Side-chain replacements in a nanobody against a DUF3601 protein

The target was a bacterial DUF3601 domain-containing protein, with the sequence: MSRFEVGKCYRVKKSFTALRDKFETGELLTYKESAYSRYDGITGHIFRDETPSTRVWDIYDGDTPDFGDLFEEVR

The starting nanobody, numbered sequentially along its chain, was: DVQLVESGGGVVQPGGSLRLSCVASGYTFNIVAMGWYRQAPGKEREKVAHIIERRPPEYADSAKGRFTISRDESKNTVYLQMNSLRPEDTAAYYCRALDVLVFQDYWGQGTLVTVSS

Co-folded model of the target and the binder:
Amino acid sequence: MSRFEVGKCYRVKKSFTALRDKFETGELLTYKESAYSRYDGITGHIFRDETPSTRVWDIYDGDTPDFGDLFEEVR
Amino acid sequence: DVQLVESGGGVVQPGGSLRLSCVASGYTFNIVAMGWYRQAPGKEREKVAHIIERRPPEYADSAKGRFTISRDESKNTVYLQMNSLRPEDTAAYYCRALDVLVFQDYWGQGTLVTVSS
């Protein structure tokens, strides 16, 4: 289950690289939606950064990343 | 917007070979995955092979050992080398690409492969 909520802001807790996008510690991102490609077995979690540009965190089927290790909700 | 155009289909005898090409054009910077899929009459479309950046190619069981997918240096063209073709490989072959920025699939119009003696 995605723990992200649409419209909520999250901070990147530690830097990592997805397929195209980099996420750097301290960056703020607003969650937009998730999408799935059944042909590739990839889930994309889609955010808007502060520029505002789109950032995508892609996760392959079978990978089990800990969302709380990478993101924290901000208020 | 991305357009995919397949080529290289045709009629060959069993045991023959064909090389399919798929050229992506338009805004292709965010295309991270390309693949080949096929559909025989009366059947559902099925994966043949795909390649995702930074990962080894993946093949359907029916293609392993006979087909090879590759992607060119520019990353906007993908090939499928098909060897040892069999009548059951007869199908329309479709190219697919994934744009990771908008998370959208693109499909070509297909190229027909007929394996018949």

All structures and effects on binding described here were computed, not measured.

The first candidate changed the nanobody's arginine 96 to valine, in CDR3, and predicted affinity was lower. Arg96 had rested against the target's Tyr39 and formed a salt bridge with its Asp40. Valine is short and uncharged, so it probably could do neither, although the complex could not be modelled reliably enough to tell.

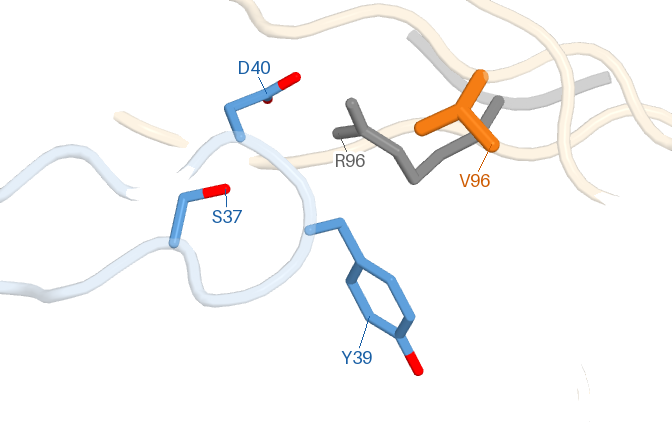
Arginine 96 to valine near the target's Ser37, Tyr39 and Asp40, with the old side chain gray, the new one orange and target residues blue. Dashes in these pictures mark polar contacts in a single prediction; the discussion ignores those that don't recur across predictions.

Replacing aspartate 105 with leucine, also in CDR3, left predicted affinity essentially unchanged. The aspartate had only grazed the target's Ser37 and Tyr39, whereas leucine packed against Tyr39. Other contacts came and went across the interface with no net benefit, and the starting nanobody remained the best design so far.

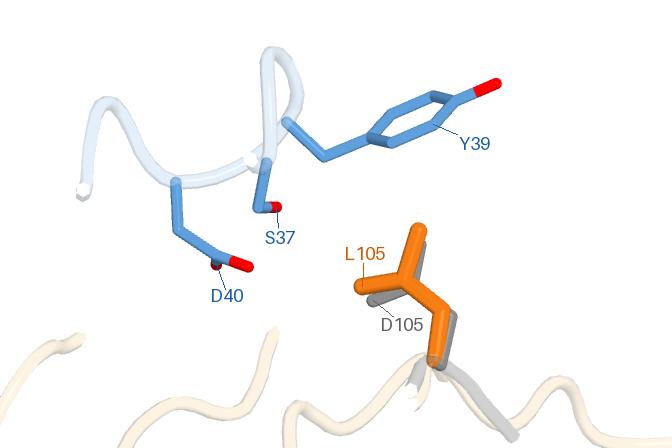
Aspartate 105 to leucine, beside the target's Ser37, Tyr39 and Asp40.

Changing leucine 101 to valine in CDR3 made little difference to predicted affinity. Leucine had leaned on the target's Thr54, and the shorter valine merely brushed its Val56, suggesting that the Thr54 contact was worth little.

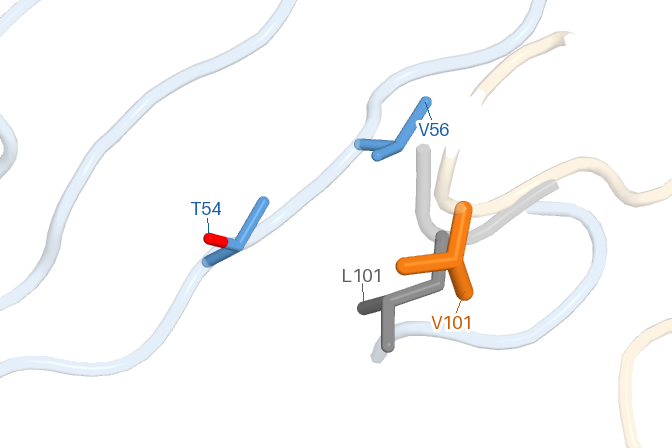
Leucine 101 to valine, with the target's Thr54 and Val56.

With aspartate 105 changed to threonine, predicted affinity was higher. Threonine itself made no lasting contact with the target. The nanobody's Phe29 gained packing against target Arg20, and its Leu98 against target Asp40, but the leucine replacement had produced those shifts too and had likewise removed the negative charge. The contacts therefore did not explain the gain. Thr105 was carried forward.

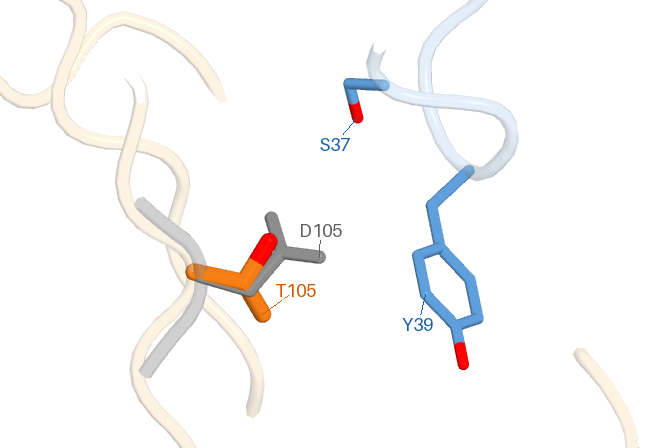
Aspartate 105 to threonine, near the target's Ser37 and Tyr39.

The next candidate changed alanine 33 to arginine in CDR1, and predicted affinity was much lower. Alanine had sat just within reach of the target's Asp40. An arginine might have paired with that carboxylate, but no reliable arrangement of the complex emerged. There may have been no room for so long a side chain.

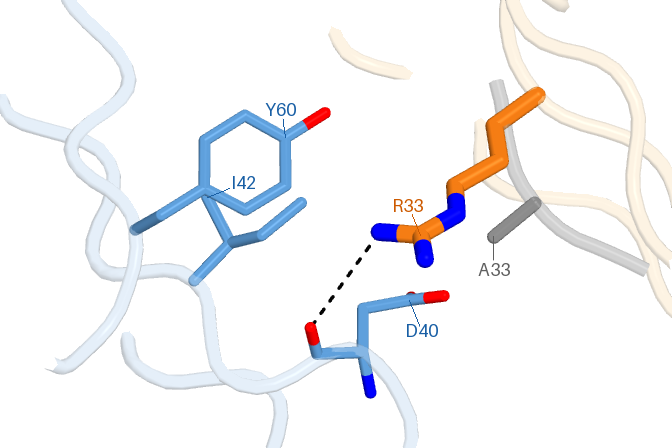
Alanine 33 to arginine, with the target's Asp40, Ile42 and Tyr60.

Predicted affinity held steady when leucine 101 was changed to phenylalanine. In the best design so far, leucine only skimmed the target's Thr54 and Val56. The ring packed against Thr54, and the nanobody's Arg55 gained a salt bridge to target Asp63, yet position 101 seemed indifferent to a smaller or larger hydrophobic residue.

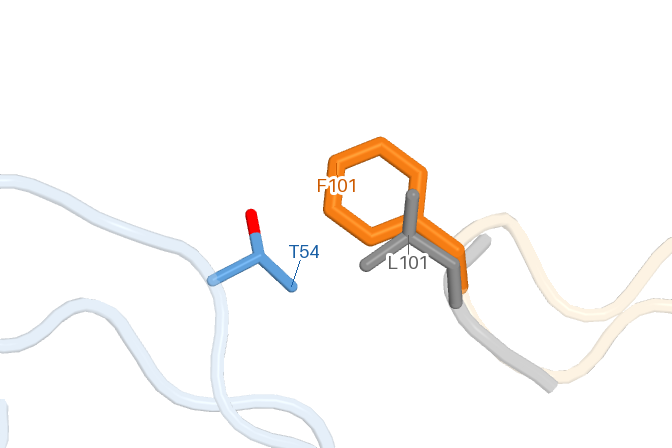
Leucine 101 to phenylalanine, beside the target's Thr54.

Changing leucine 98 to valine in CDR3 gave much lower predicted affinity. Leucine had lain against the target's Ser37 and Asp40, and with valine the binding geometry became uncertain. A side chain one carbon shorter and branched nearer the backbone probably could not fill the same space.

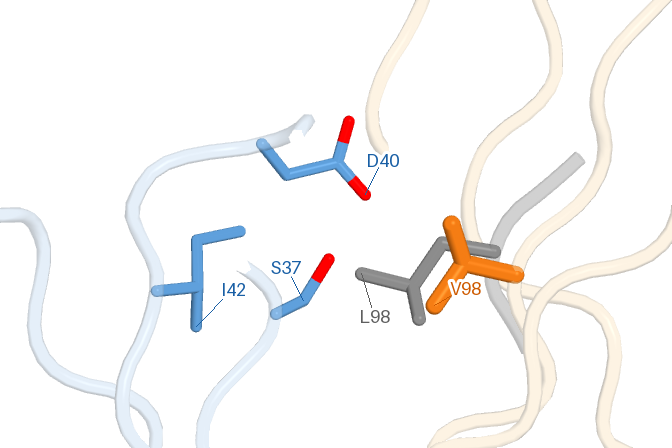
Leucine 98 to valine, with the target's Ser37, Asp40 and Ile42.

The replacement of valine 32 by tryptophan in CDR1 left predicted affinity about the same. Both residues packed against the target's Leu19 and Arg20. The nanobody's Phe29 and Ile31 lost their backbone hydrogen bonds to Arg20, while its Arg54 gained bonds to the backbone of target Ala18 and Leu19. These changes may have cancelled out.

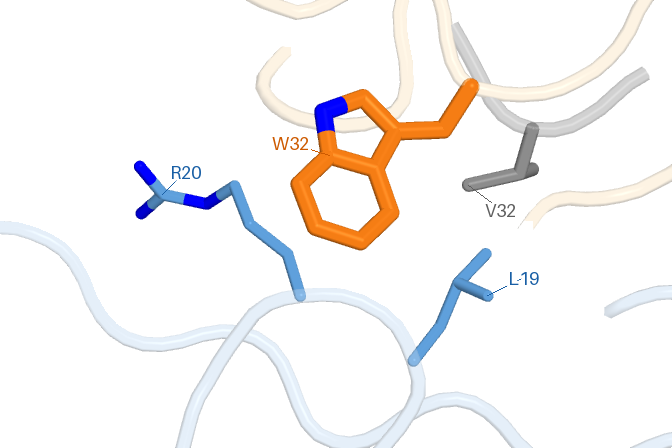
Valine 32 to tryptophan, against the target's Leu19 and Arg20.

When leucine 98 was changed to phenylalanine, predicted affinity was much higher. The ring met the same target residues, Ser37 and Asp40, and plausibly filled the space beside them more completely. The nanobody's His50 exchanged a hydrogen bond to the backbone of target Tyr39 for one to Asp40, and its Lys47 and Arg54 bonded to the target backbone at Tyr39 and Ala18, respectively. Phe98 joined Thr105 in the best design so far.

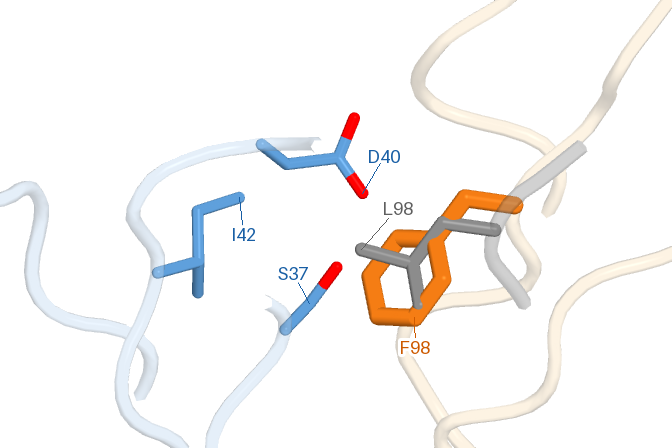
Leucine 98 to phenylalanine, with the target's Ser37, Asp40 and Ile42.

A candidate changing alanine 33 to leucine had much lower predicted affinity. Alanine's light contact with target Asp40 again gave way to a complex that could not be placed with confidence. Since charged and hydrophobic replacements fared alike, their bulk was the likely cause.

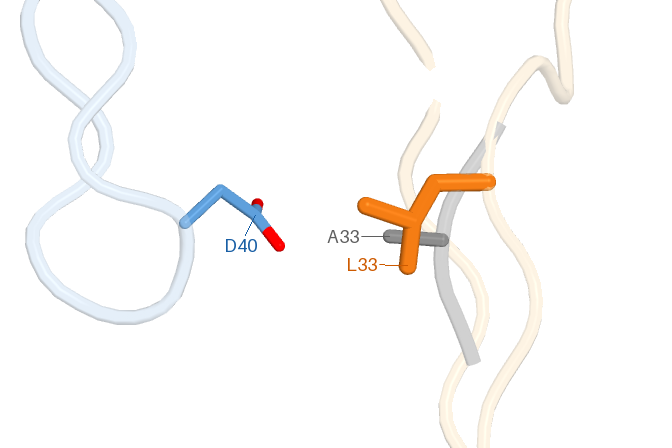
Alanine 33 to leucine, next to the target's Asp40.

Changing isoleucine 52 to threonine in CDR2 lowered predicted affinity. Isoleucine had packed against the target's Asp40, Ile42 and Tyr60, but threonine reached only Tyr60. The hydrogen bonds from the nanobody's Lys47 and Arg54 to the target backbone also disappeared. Threonine was probably too short to span this site.

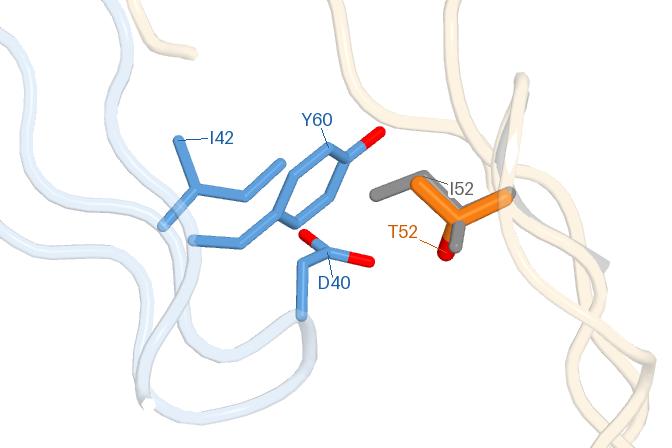
Isoleucine 52 to threonine, with the target's Asp40, Ile42 and Tyr60.

There was no clear change in predicted affinity on replacing isoleucine 31 with tyrosine in CDR1. Ile31 had hydrogen-bonded to target Arg20 through its backbone, while tyrosine made only glancing contact, and the neighbouring Asn30 also lost its packing against Arg20. Those interactions appeared dispensable here.

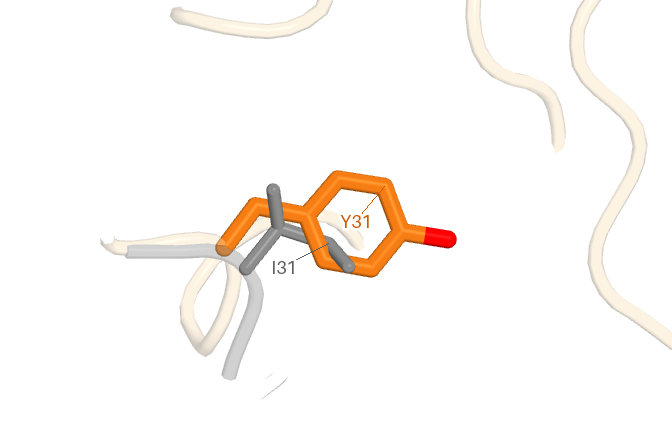
Isoleucine 31 to tyrosine, with no target residue close enough to be drawn.

Predicted affinity was much lower after glutamate 53 was changed to leucine in CDR2. Glutamate had formed a salt bridge with target Arg20 and a backbone hydrogen bond to target Tyr60. Leucine gave up both and settled against target Leu19. The nanobody's Phe29 and Ile31 lost their hydrogen bonds to Arg20, and its Val32 lost packing there, though its Asn30 gained a bond. The salt bridge may have held Arg20 in place for CDR1.

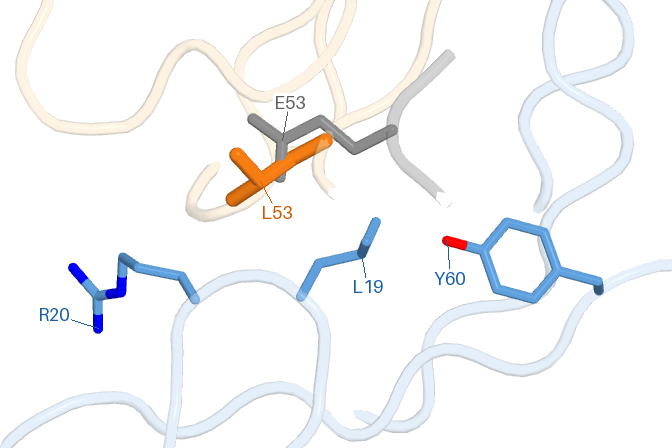
Glutamate 53 to leucine, with the target's Leu19, Arg20 and Tyr60.

Changing asparagine 30 to glycine in CDR1 produced higher predicted affinity. Asparagine had packed against target Arg20, which glycine scarcely reached, and the nanobody's Lys47, Arg54 and Leu101 also lost contacts. These losses did not account for an improvement, although glycine might have allowed a more relaxed loop backbone. The best design so far now carried Gly30, Phe98 and Thr105.

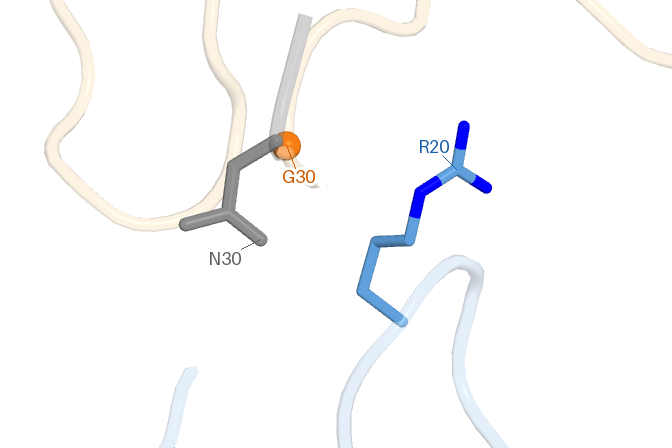
Asparagine 30 to glycine, beside the target's Arg20.

Replacing valine 32 with methionine resulted in lower predicted affinity. Valine had packed against the target's Leu19 and Arg20, but methionine kept only Leu19, and the salt bridge between the nanobody's Arg55 and target Asp63 was lost. The larger tryptophan had been tolerated while retaining both neighbours, so the loss of Arg20 packing was a likelier cause than size.

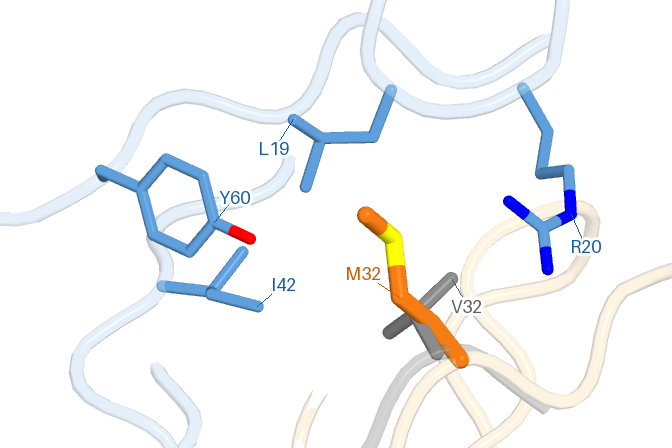
Valine 32 to methionine, with the target's Leu19, Arg20, Ile42 and Tyr60.

The candidate changing phenylalanine 103 to methionine in CDR3 had roughly unchanged predicted affinity. The ring had covered a patch of target strands comprising Ala35, Tyr36, Ser37, Ile42, Thr43, Gly44 and Val56. Methionine still met Ala35, Tyr36, Ile42 and Gly44, suggesting that a flexible hydrophobic chain could serve in place of the ring.

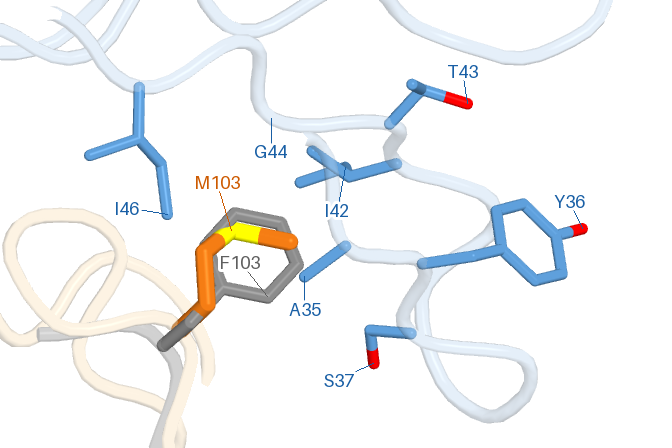
Phenylalanine 103 to methionine, over the target's Ala35, Tyr36, Ser37, Ile42, Thr43 and Gly44.

With glutamate 53 changed to tryptophan, predicted affinity was much lower. The salt bridge to target Arg20 and the backbone bond to target Tyr60 vanished, and the indole only brushed Leu19 and Tyr60. CDR1 again lost contacts with Arg20. Together with the leucine result, this pointed to a need for the negative charge.

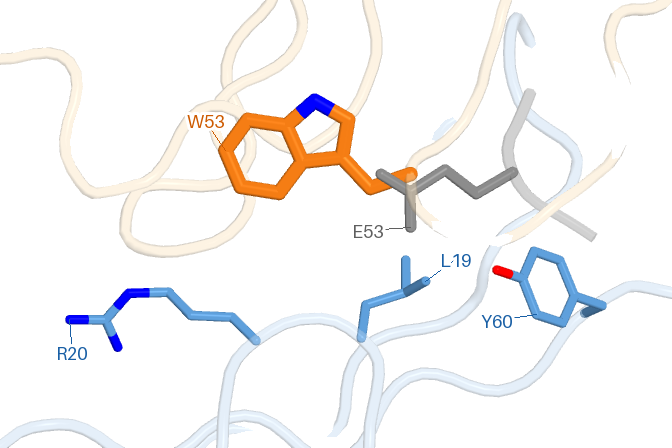
Glutamate 53 to tryptophan, near the target's Leu19, Arg20 and Tyr60.

Changing isoleucine 52 to glutamine left predicted affinity much as it was. Glutamine gave up packing against the target's Asp40 and Ile42, but stayed against Tyr60 and hydrogen-bonded to the Asp40 backbone. Unlike threonine, it was apparently long enough to bridge the site, with a polar contact making up for lost packing.

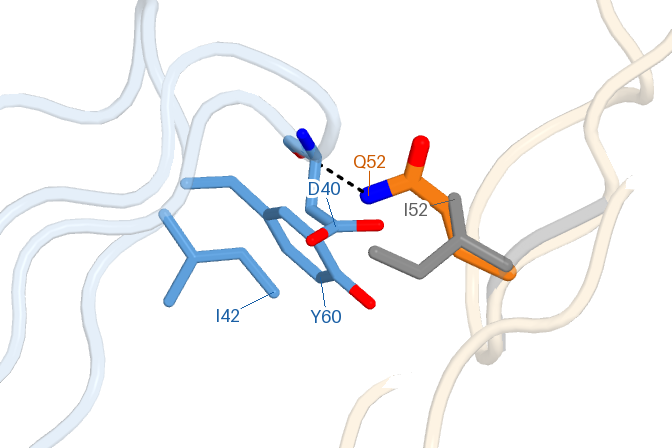
Isoleucine 52 to glutamine, with the target's Asp40, Ile42 and Tyr60.

Replacing phenylalanine 98 with tryptophan gave much lower predicted affinity. The larger ring kept the contacts with target Ser37 and Asp40 and extended to Ile42, but the nanobody's Phe103 lost its packing against target Ser37, Ile42 and Thr43. Tryptophan probably crowded this neighbour. Methionine at 103 had shed some of those contacts harmlessly, so their loss was unlikely to be the whole explanation.

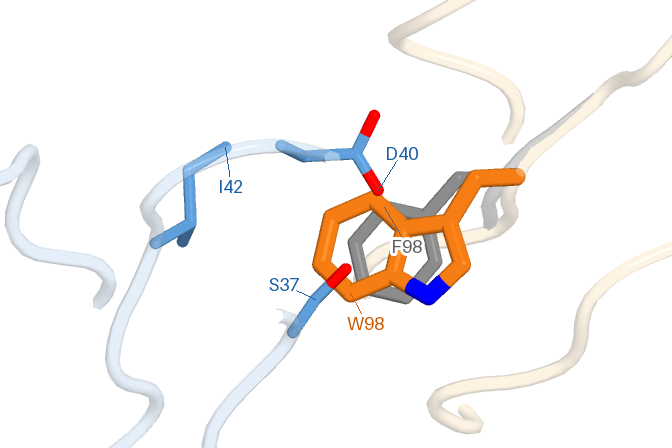
Phenylalanine 98 to tryptophan, with the target's Ser37, Asp40 and Ile42.

The best design overall combined aspartate 105 to threonine, leucine 98 to phenylalanine and asparagine 30 to glycine. Its interface was modelled with confidence, and its predicted affinity was much higher than that of the starting nanobody.

Its sequence was: DVQLVESGGGVVQPGGSLRLSCVASGYTFGIVAMGWYRQAPGKEREKVAHIIERRPPEYADSAKGRFTISRDESKNTVYLQMNSLRPEDTAAYYCRAFDVLVFQTYWGQGTLVTVSS

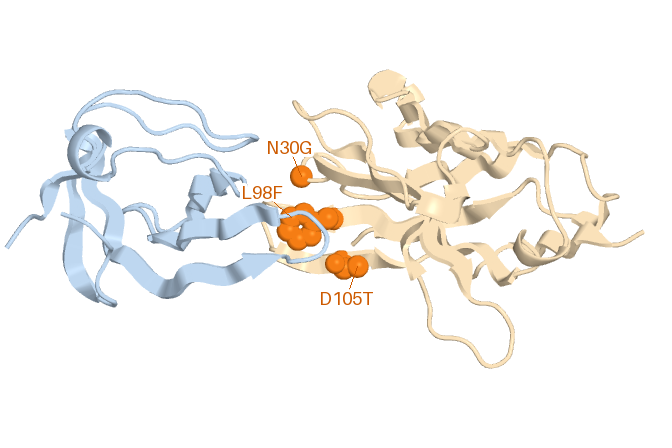
The whole final complex, with the target pale blue, the nanobody pale orange and the side chains that differ from the start as orange spheres.

For this target, the predictions favored a nanobody with Glu53 paired to target Arg20, Arg96 engaging target Tyr39 and Asp40, and Phe98 fitted against target Ser37 and Asp40. Around these, they favored a sizeable hydrophobic residue at 103, either phenylalanine or methionine, over the target's strands. Position 52 did best with isoleucine or glutamine reaching both Asp40 and Tyr60 of the target, and position 32 with valine or tryptophan meeting both its Leu19 and Arg20. Glycine at 30 and threonine at 105 helped for reasons the contacts did not reveal, while positions 31 and 101 tolerated the replacements tried. The predictions argued against hydrophobic replacements for the charged residues at 53 and 96, bulk in place of Ala33, threonine at 52, methionine at 32, and a side chain at 98 as small as valine or as large as tryptophan.